The starting design is a 115-residue nanobody directed at a DOPA 4,5-dioxygenase family protein from Pseudomonadota. It sits against a target helix and the loop that follows. All structures and outcomes here come from prediction, not measurement.

Target: MPRRPENIYPRYHAHVYFGPATVEQARALRELAMVELASAASIGRFHEKLVGPHPHWSFQMAFGAESFEQVIGWLETKRAGLDVLVHGETGDDYADHTAHAMWLGNDAPLDLSGFTPKNA

Starting design: EVQLVESGGGLVQAGESLRLSCAASGSISDFDFMGWYRQPPGKQREGVAAIPDDDTSVYAESVKGRFAISKANAKNTVYLQMNSLRPEDTAVYYCKVQRDYRNYWGQGTQVTVSS

Predicted complex (target, then binder):
């Protein structure tokens, strides 16, 4: 079972994953977030390409611990089957995408080649 | 370092219209998205309308068909046309922009709709 989101980090990114068959669903979700989560989160660019460690197309939401319950609750209600990576933002990028990674829906293997483990 | 100034608020009767303006201190073509938000008396701030980076306007369900968001890039200004106003639309209205994942808010302008 993928690790479910827990509010134990100071800040978070959520990456909403999608692909060619779900691109319009994801676009609509991002647009809804701009209206419904404006005080709680920053909304990233819509990537119809692979960026960073992500194995799927994605857009990012950034938020702090104070907004965690609001953003995660909203995503659980609105994501409608889209998988979401939720990870801590602790200053250690490798740990943030391994030990601090959490999931709504199915997990996916990340491309970690761009990160250097601090405690390898 | 982005400054926003809202204007156009006031007291109106139910059924009337107002147009809000938000002047930005930088080119609005560089923003991730822009929007209008409101805080009704005793309630949390809520979204009203937004213009994403692809310029497809998005609205809260409660204002669809009555409100219209627009922008004028040459004037660095975002507008909210509010038609068929209701007492429930009474709130402080805030302009927001997001640039490089940072959120900037205006000071707010009061809109009061009398029944």

Numbering is sequential along each chain, not an antibody scheme. The binder's F33, Y37, P52, V58 and K96 cover the target helix at E31, M34, V35 and A38, while its D53 forms a salt bridge with target R30. From CDR3, Q98, Y101 and N103 gather around the target loop at S42.

## Mutant 1: D54→E

The CDR2 residue D54 lies near the like-charged target E31. Lengthening it with D54→E is computed to be strongly unfavorable, and the starting design remains the current lead. No reliable placement emerges, though the longer acid may aggravate the repulsion.

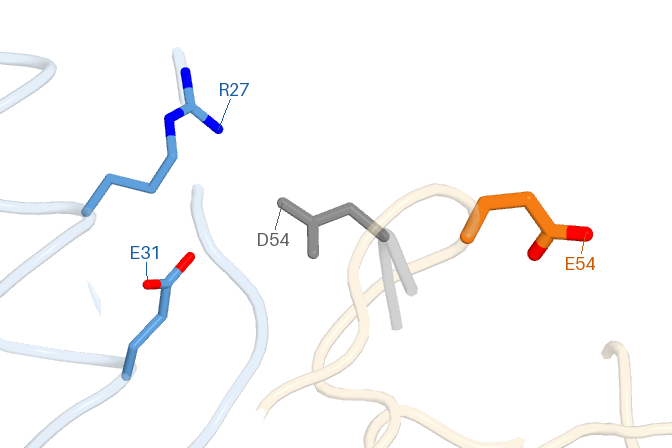
D54→E beside target R27 and E31, with the old side chain gray, the new one orange and target residues blue. These views use one predicted model apiece and draw its polar contacts as dashes; the text goes by what most predictions agree on, which may be fewer bonds.

## Mutant 2: D54→G

D54→G removes the same acid from beside target E31. This mutant ranks far lower, with no dependable binding mode, and is dropped. Repulsion cannot explain both results, so aspartate may help shape CDR2.

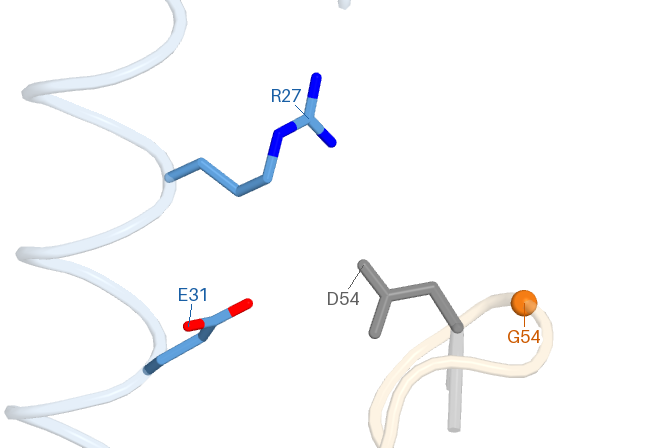
D54→G with target R27 and E31.

## Mutant 3: Y101→L

Y101→L replaces a CDR3 ring that rests against target S42, G44 and Q60 and whose backbone hydrogen-bonds to S42. The mutant ranks higher and becomes the current lead. Leucine keeps both the bond and the packing at S42, suggesting that a smaller nonpolar group fits more comfortably here.

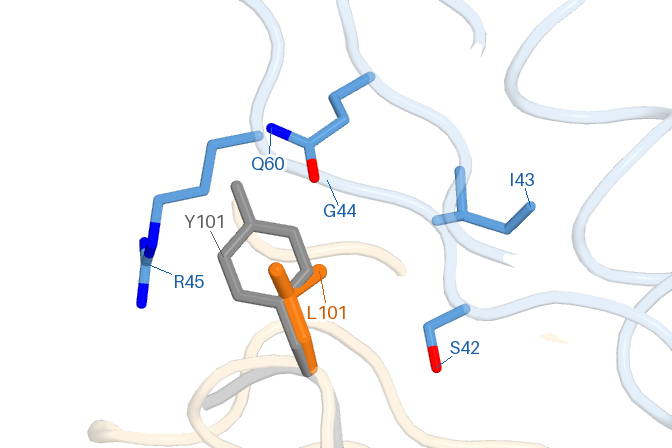
Y101→L with target S42, I43, G44, R45 and Q60.

## Mutant 4: P52→Q

In CDR2, P52→Q changes a residue lying against target M34. The mutation is computed to be favorable and is kept. Glutamine still covers M34 and adds a hydrogen bond to target R30, probably because it offers both a hydrocarbon stem and a polar tip. Binder F33 gains target A38, while the binder's D53 and D54 lose salt bridges to target arginines.

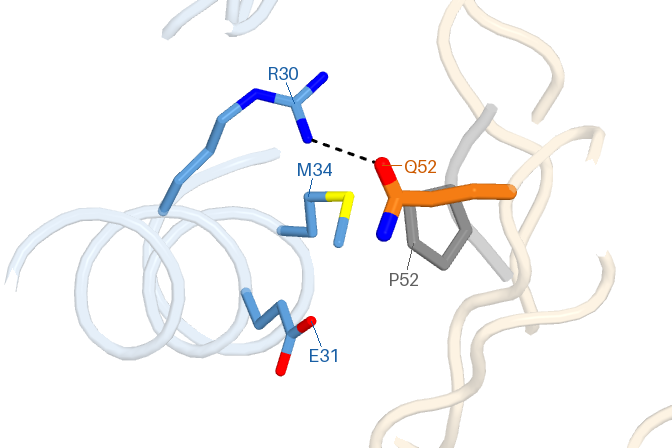
P52→Q with target R30, E31 and M34.

## Mutant 5: D32→E, F33→R

These CDR1 mutations alter D32, which pairs with target R45, and F33, which touches target M34, A38 and I43. The pair ranks far lower and is discarded. The binder's position becomes uncertain. A charge on that nonpolar patch is a plausible cause, but neither mutation is tested alone.

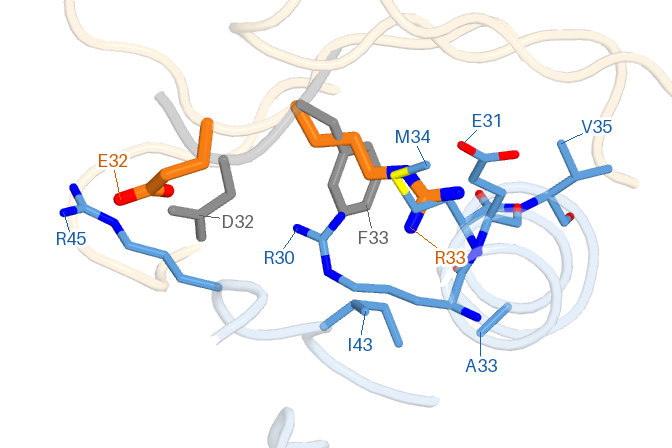
F33→R and D32→E, laid onto the earlier design's pose, with target residues including M34, I43 and R45.

## Mutant 6: A50→T, L101→F

Binder A50 touches target M34, and binder L101 packs and hydrogen-bonds at target S42. Together, A50→T and L101→F are computed to be highly unfavorable, leaving the current lead in place. No convincing complex forms. Either a hydroxyl beside methionine or the return of a ring at 101 could be responsible.

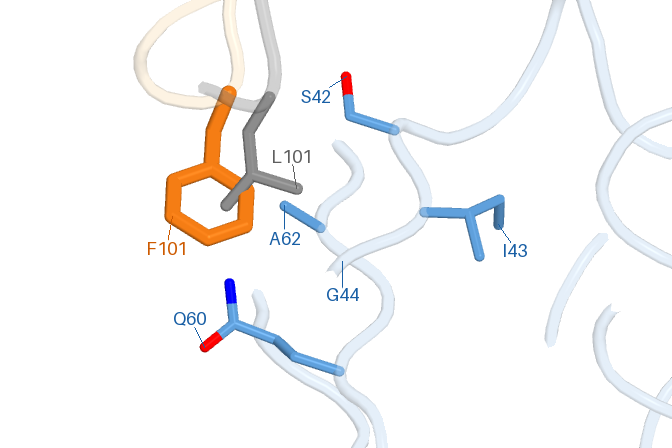
L101→F with target S42, I43, G44, Q60 and A62.

## Mutant 7: V58→A

V58→A trims a CDR2 side chain spanning target E31 and V35. It ranks lower and is not retained. Alanine reaches only E31, and binder F33 loses target A38, so valine's bulk probably helps seat the binder along the helix.

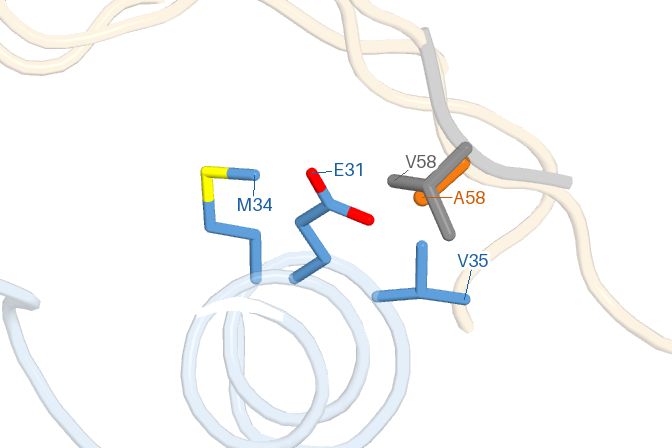
V58→A with target E31, M34 and V35.

## Mutant 8: D30→G, K96→R

The binder's D30 grazes target R45, while its K96 lies against target A38 and hydrogen-bonds to that residue's backbone. D30→G with K96→R is computed to be favorable, and both carry forward. The G30 backbone now bonds to R45, and R96 reaches the backbones of target A38 and A41. Binder G47 also gains a backbone bond with target V35, although F33 leaves A38. The added backbone bonding may explain the gain, which cannot be assigned to either mutation.

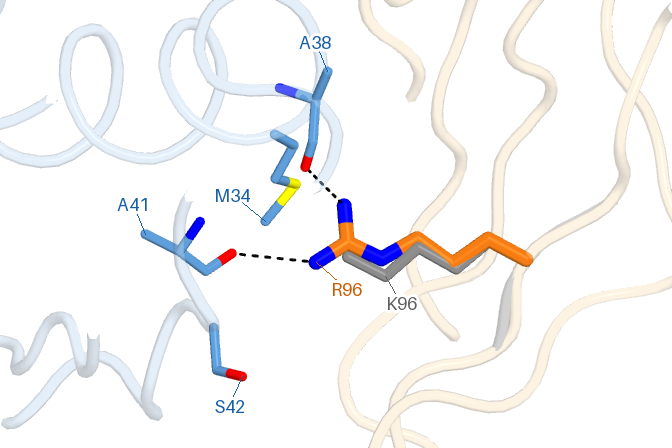
K96→R with target M34, A38, A41 and S42.

## Mutant 9: R102→D, N103→G

In CDR3, R102 has no lasting target contact and N103 hydrogen-bonds to target S42. Combining R102→D and N103→G gives a mutant that ranks higher and takes over as the current lead. Neither new residue holds the target. Binder R96 switches from target A41 to S42, and binder D32 and F33 settle against R45 and A38 respectively, while the G47 and Q98 bonds to the target backbone disappear. The benefit may be indirect, through the shape of CDR3.

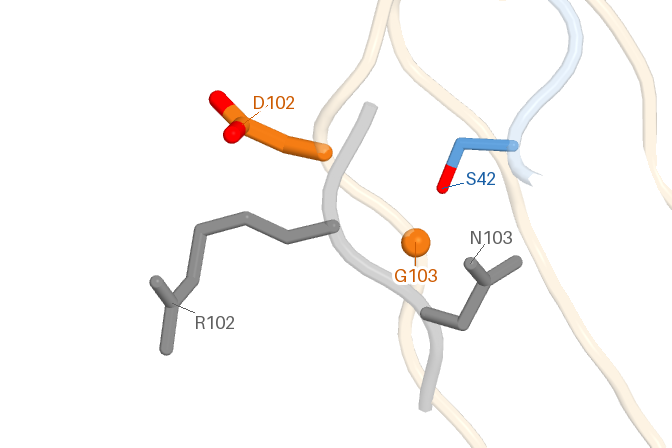
N103→G and R102→D with target S42.

## Mutant 10: R99→I

R99→I removes a CDR3 charge that only brushes target R45. The ranking is essentially unchanged, and arginine stays. Isoleucine makes no stable contact, and binder D100 loses its bond to the R45 backbone. Position 99 appears peripheral.

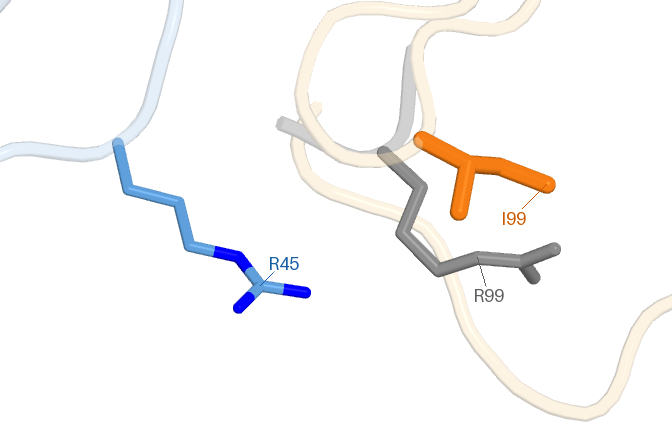
R99→I with target R45.

## Mutant 11: D53→N

D53→N neutralizes a CDR2 residue that by now has no persistent target partner. It is computed to be about neutral and is not adopted. Asparagine finds no partner either, which suggests the charge is dispensable here.

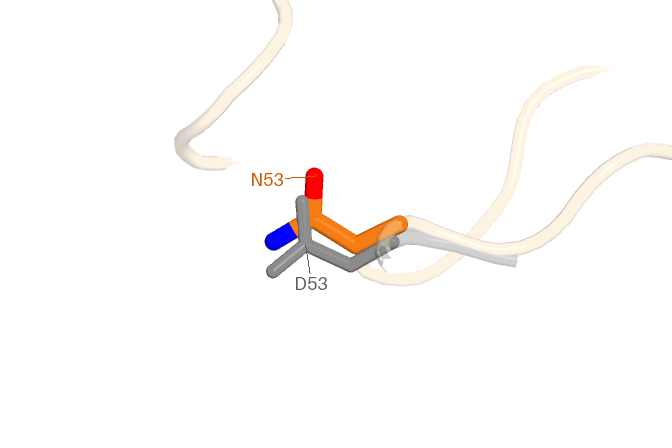
D53→N, with no target residue near enough to be drawn.

## Mutant 12: Q52→W, R99→E, L101→N

Binder Q52 bonds to target R30 and E31 and covers M34, R99 skirts target R45, and L101 contacts target S42, Q60 and A62. With Q52→W, R99→E and L101→N, the mutant ranks far lower and is set aside. Its docking is unresolved. Crowding at 52 or lost nonpolar packing at 101 could each contribute.

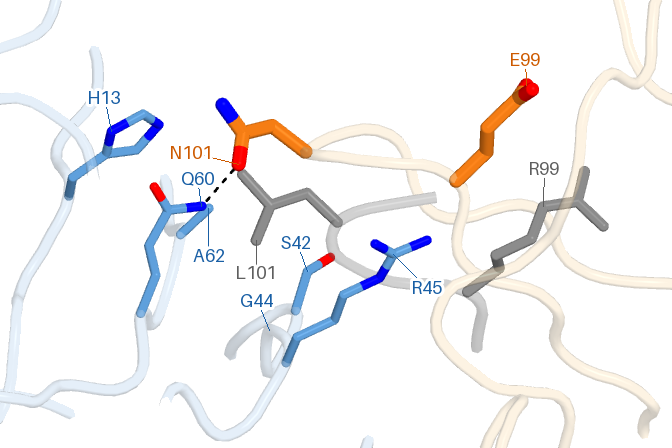
L101→N and R99→E with target H13, S42, G44, R45, Q60 and A62.

## Mutant 13: D32→R, D100→G, L101→P

The binder's D32 and D100 both hold target R45, by a salt bridge and a bond to its backbone respectively, and L101 bonds to target S42. The combination D32→R, D100→G and L101→P is computed to be severely unfavorable and is rejected. No trustworthy arrangement results. Arginine would face a like charge, glycine offers no side chain and proline lacks a backbone NH, so several causes are possible.

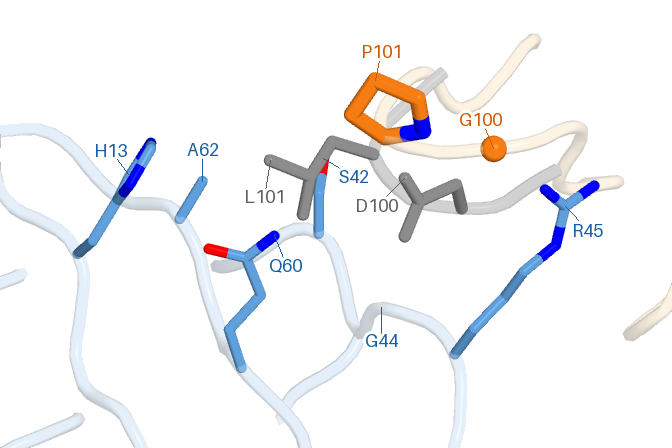
L101→P and D100→G, laid onto the earlier design's pose, with target residues including S42 and R45.

## Mutant 14: G30→R, D32→E

G30→R and D32→E change two CDR1 neighbors of target R45, the first in slight contact and the second salt-bridged. The mutant ranks lower, so the current lead stands. E32 keeps the bridge, but the new arginine has no partner and binder D100 loses R45 altogether. Disturbance around R45 seems to outweigh binder Q98's new contacts with target I43.

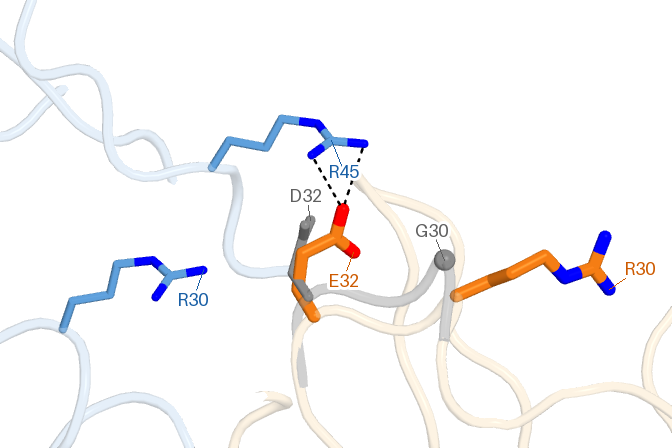
D32→E and G30→R with target R30 and R45.

## Mutant 15: Q52→L, R96→K

Binder Q52 bonds to target R30 and E31 beside M34, and binder R96 bonds to target A38 and S42. Q52→L with R96→K ranks about level, and the pair is not kept. Leucine retains only M34, while lysine bonds to the backbones of target A38 and A41. The polar bonds at 52 may be expendable, or the mutations may offset each other.

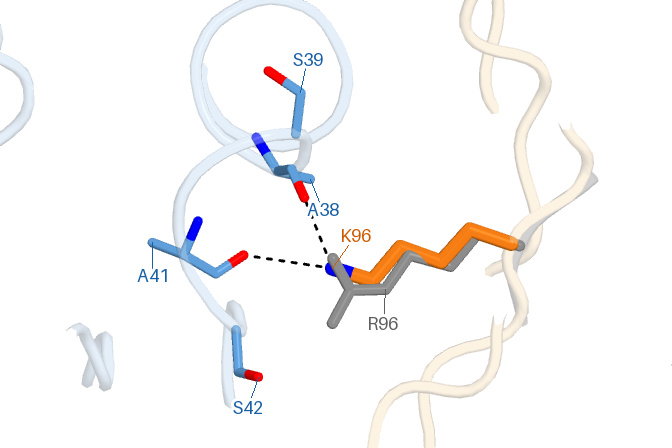
R96→K with target A38, S39, A41 and S42.

## Mutant 16: A50→L, R96→K, R99→F

Binder A50 meets target M34, R96 bonds to target A38 and S42, and R99 lies at the edge of target R45. The set A50→L, R96→K and R99→F is computed to be favorable and becomes the current lead. L50 rests on M34, K96 has no steady partner, and F99 only skims R45. Binder G30, G47 and Q98 gain hydrogen bonds to target R45, V35 and S42 respectively, though F33, V58 and Q98 shed some packing. Fuller coverage of M34 is a plausible reason, but leucine is not tested alone.

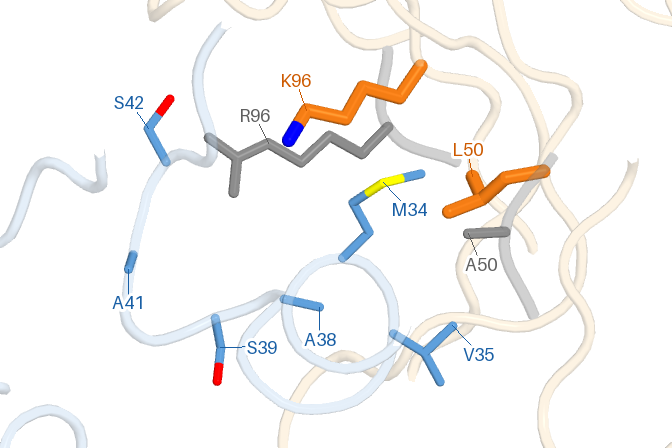
A50→L and R96→K with target M34, V35, A38, S39, A41 and S42.

## Mutant 17: L50→F

L50→F enlarges this CDR2 contact with target M34. The ranking hardly moves, and leucine stays. The ring also reaches target V35, but binder Y37 loses its bond to the M34 backbone and Q52 its packing there. Gains and losses appear to cancel.

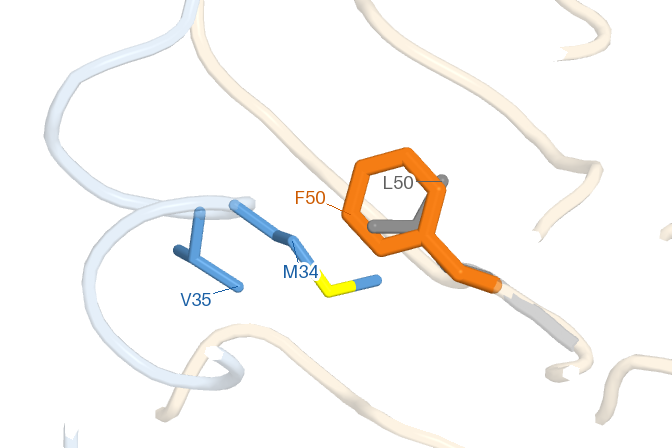
L50→F with target M34 and V35.

## Mutant 18: F33→L, L101→V

Binder F33 lies against target M34, and L101 now touches target H13, S42, Q60 and A62. Shrinking both, with F33→L and L101→V, yields a mutant that ranks far lower and is discarded. L33 keeps M34, but V101 loses H13 and the backbone bond to S42. Binder G30 and Y37 lose hydrogen bonds too, suggesting that the smaller pair unsettles the whole interface.

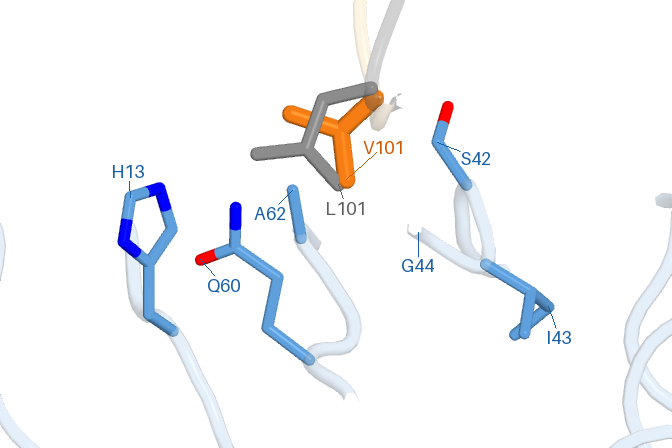
L101→V with target H13, S42, I43, G44, Q60 and A62.

## What the predictions favor

The best design is mutant 16, which ranks far above the start and has a confidently predicted interface. It carries D30→G, A50→L, P52→Q, R99→F, Y101→L, R102→D and N103→G.

Final design: EVQLVESGGGLVQAGESLRLSCAASGSISGFDFMGWYRQPPGKQREGVALIQDDDTSVYAESVKGRFAISKANAKNTVYLQMNSLRPEDTAVYYCKVQFDLDGYWGQGTQVTVSS

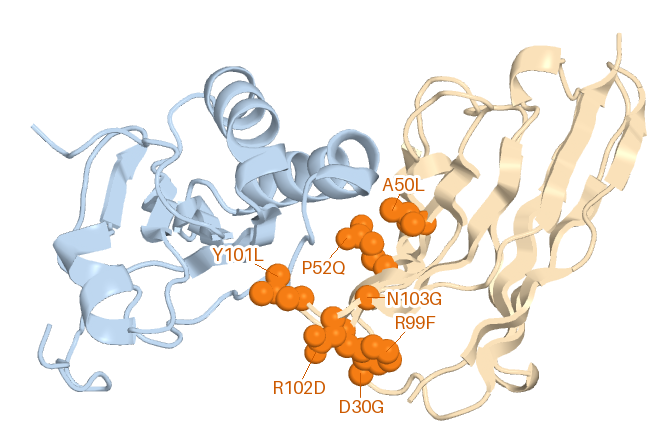
The final complex, with the target pale blue, the binder pale orange and side chains that differ from the start as orange spheres.

Along the target helix, the predictions favor nonpolar cover for M34, supplied by binder F33 and by leucine or phenylalanine at 50. Glutamine at 52 is preferred to proline and adds bonds to target R30 and E31, while valine at 58 is preferred to alanine. The framework residues Y37 and G47 bond to the helix backbone.

At the target loop, they favor leucine at 101, bonded through its backbone to S42 and fitted against H13, Q60 and A62, with binder Q98 also bonding to S42. Target R45 is best met by the acids D32 and D100 and the backbone of G30.

Binder positions 53 and 99 appear tolerant, and lysine or arginine serves at 96. The predictions argue against replacing D54 with glutamate or glycine. They also disfavor arginine at 30, 32 or 33 and departures from F33 or L101, although those warnings rest on combined mutations.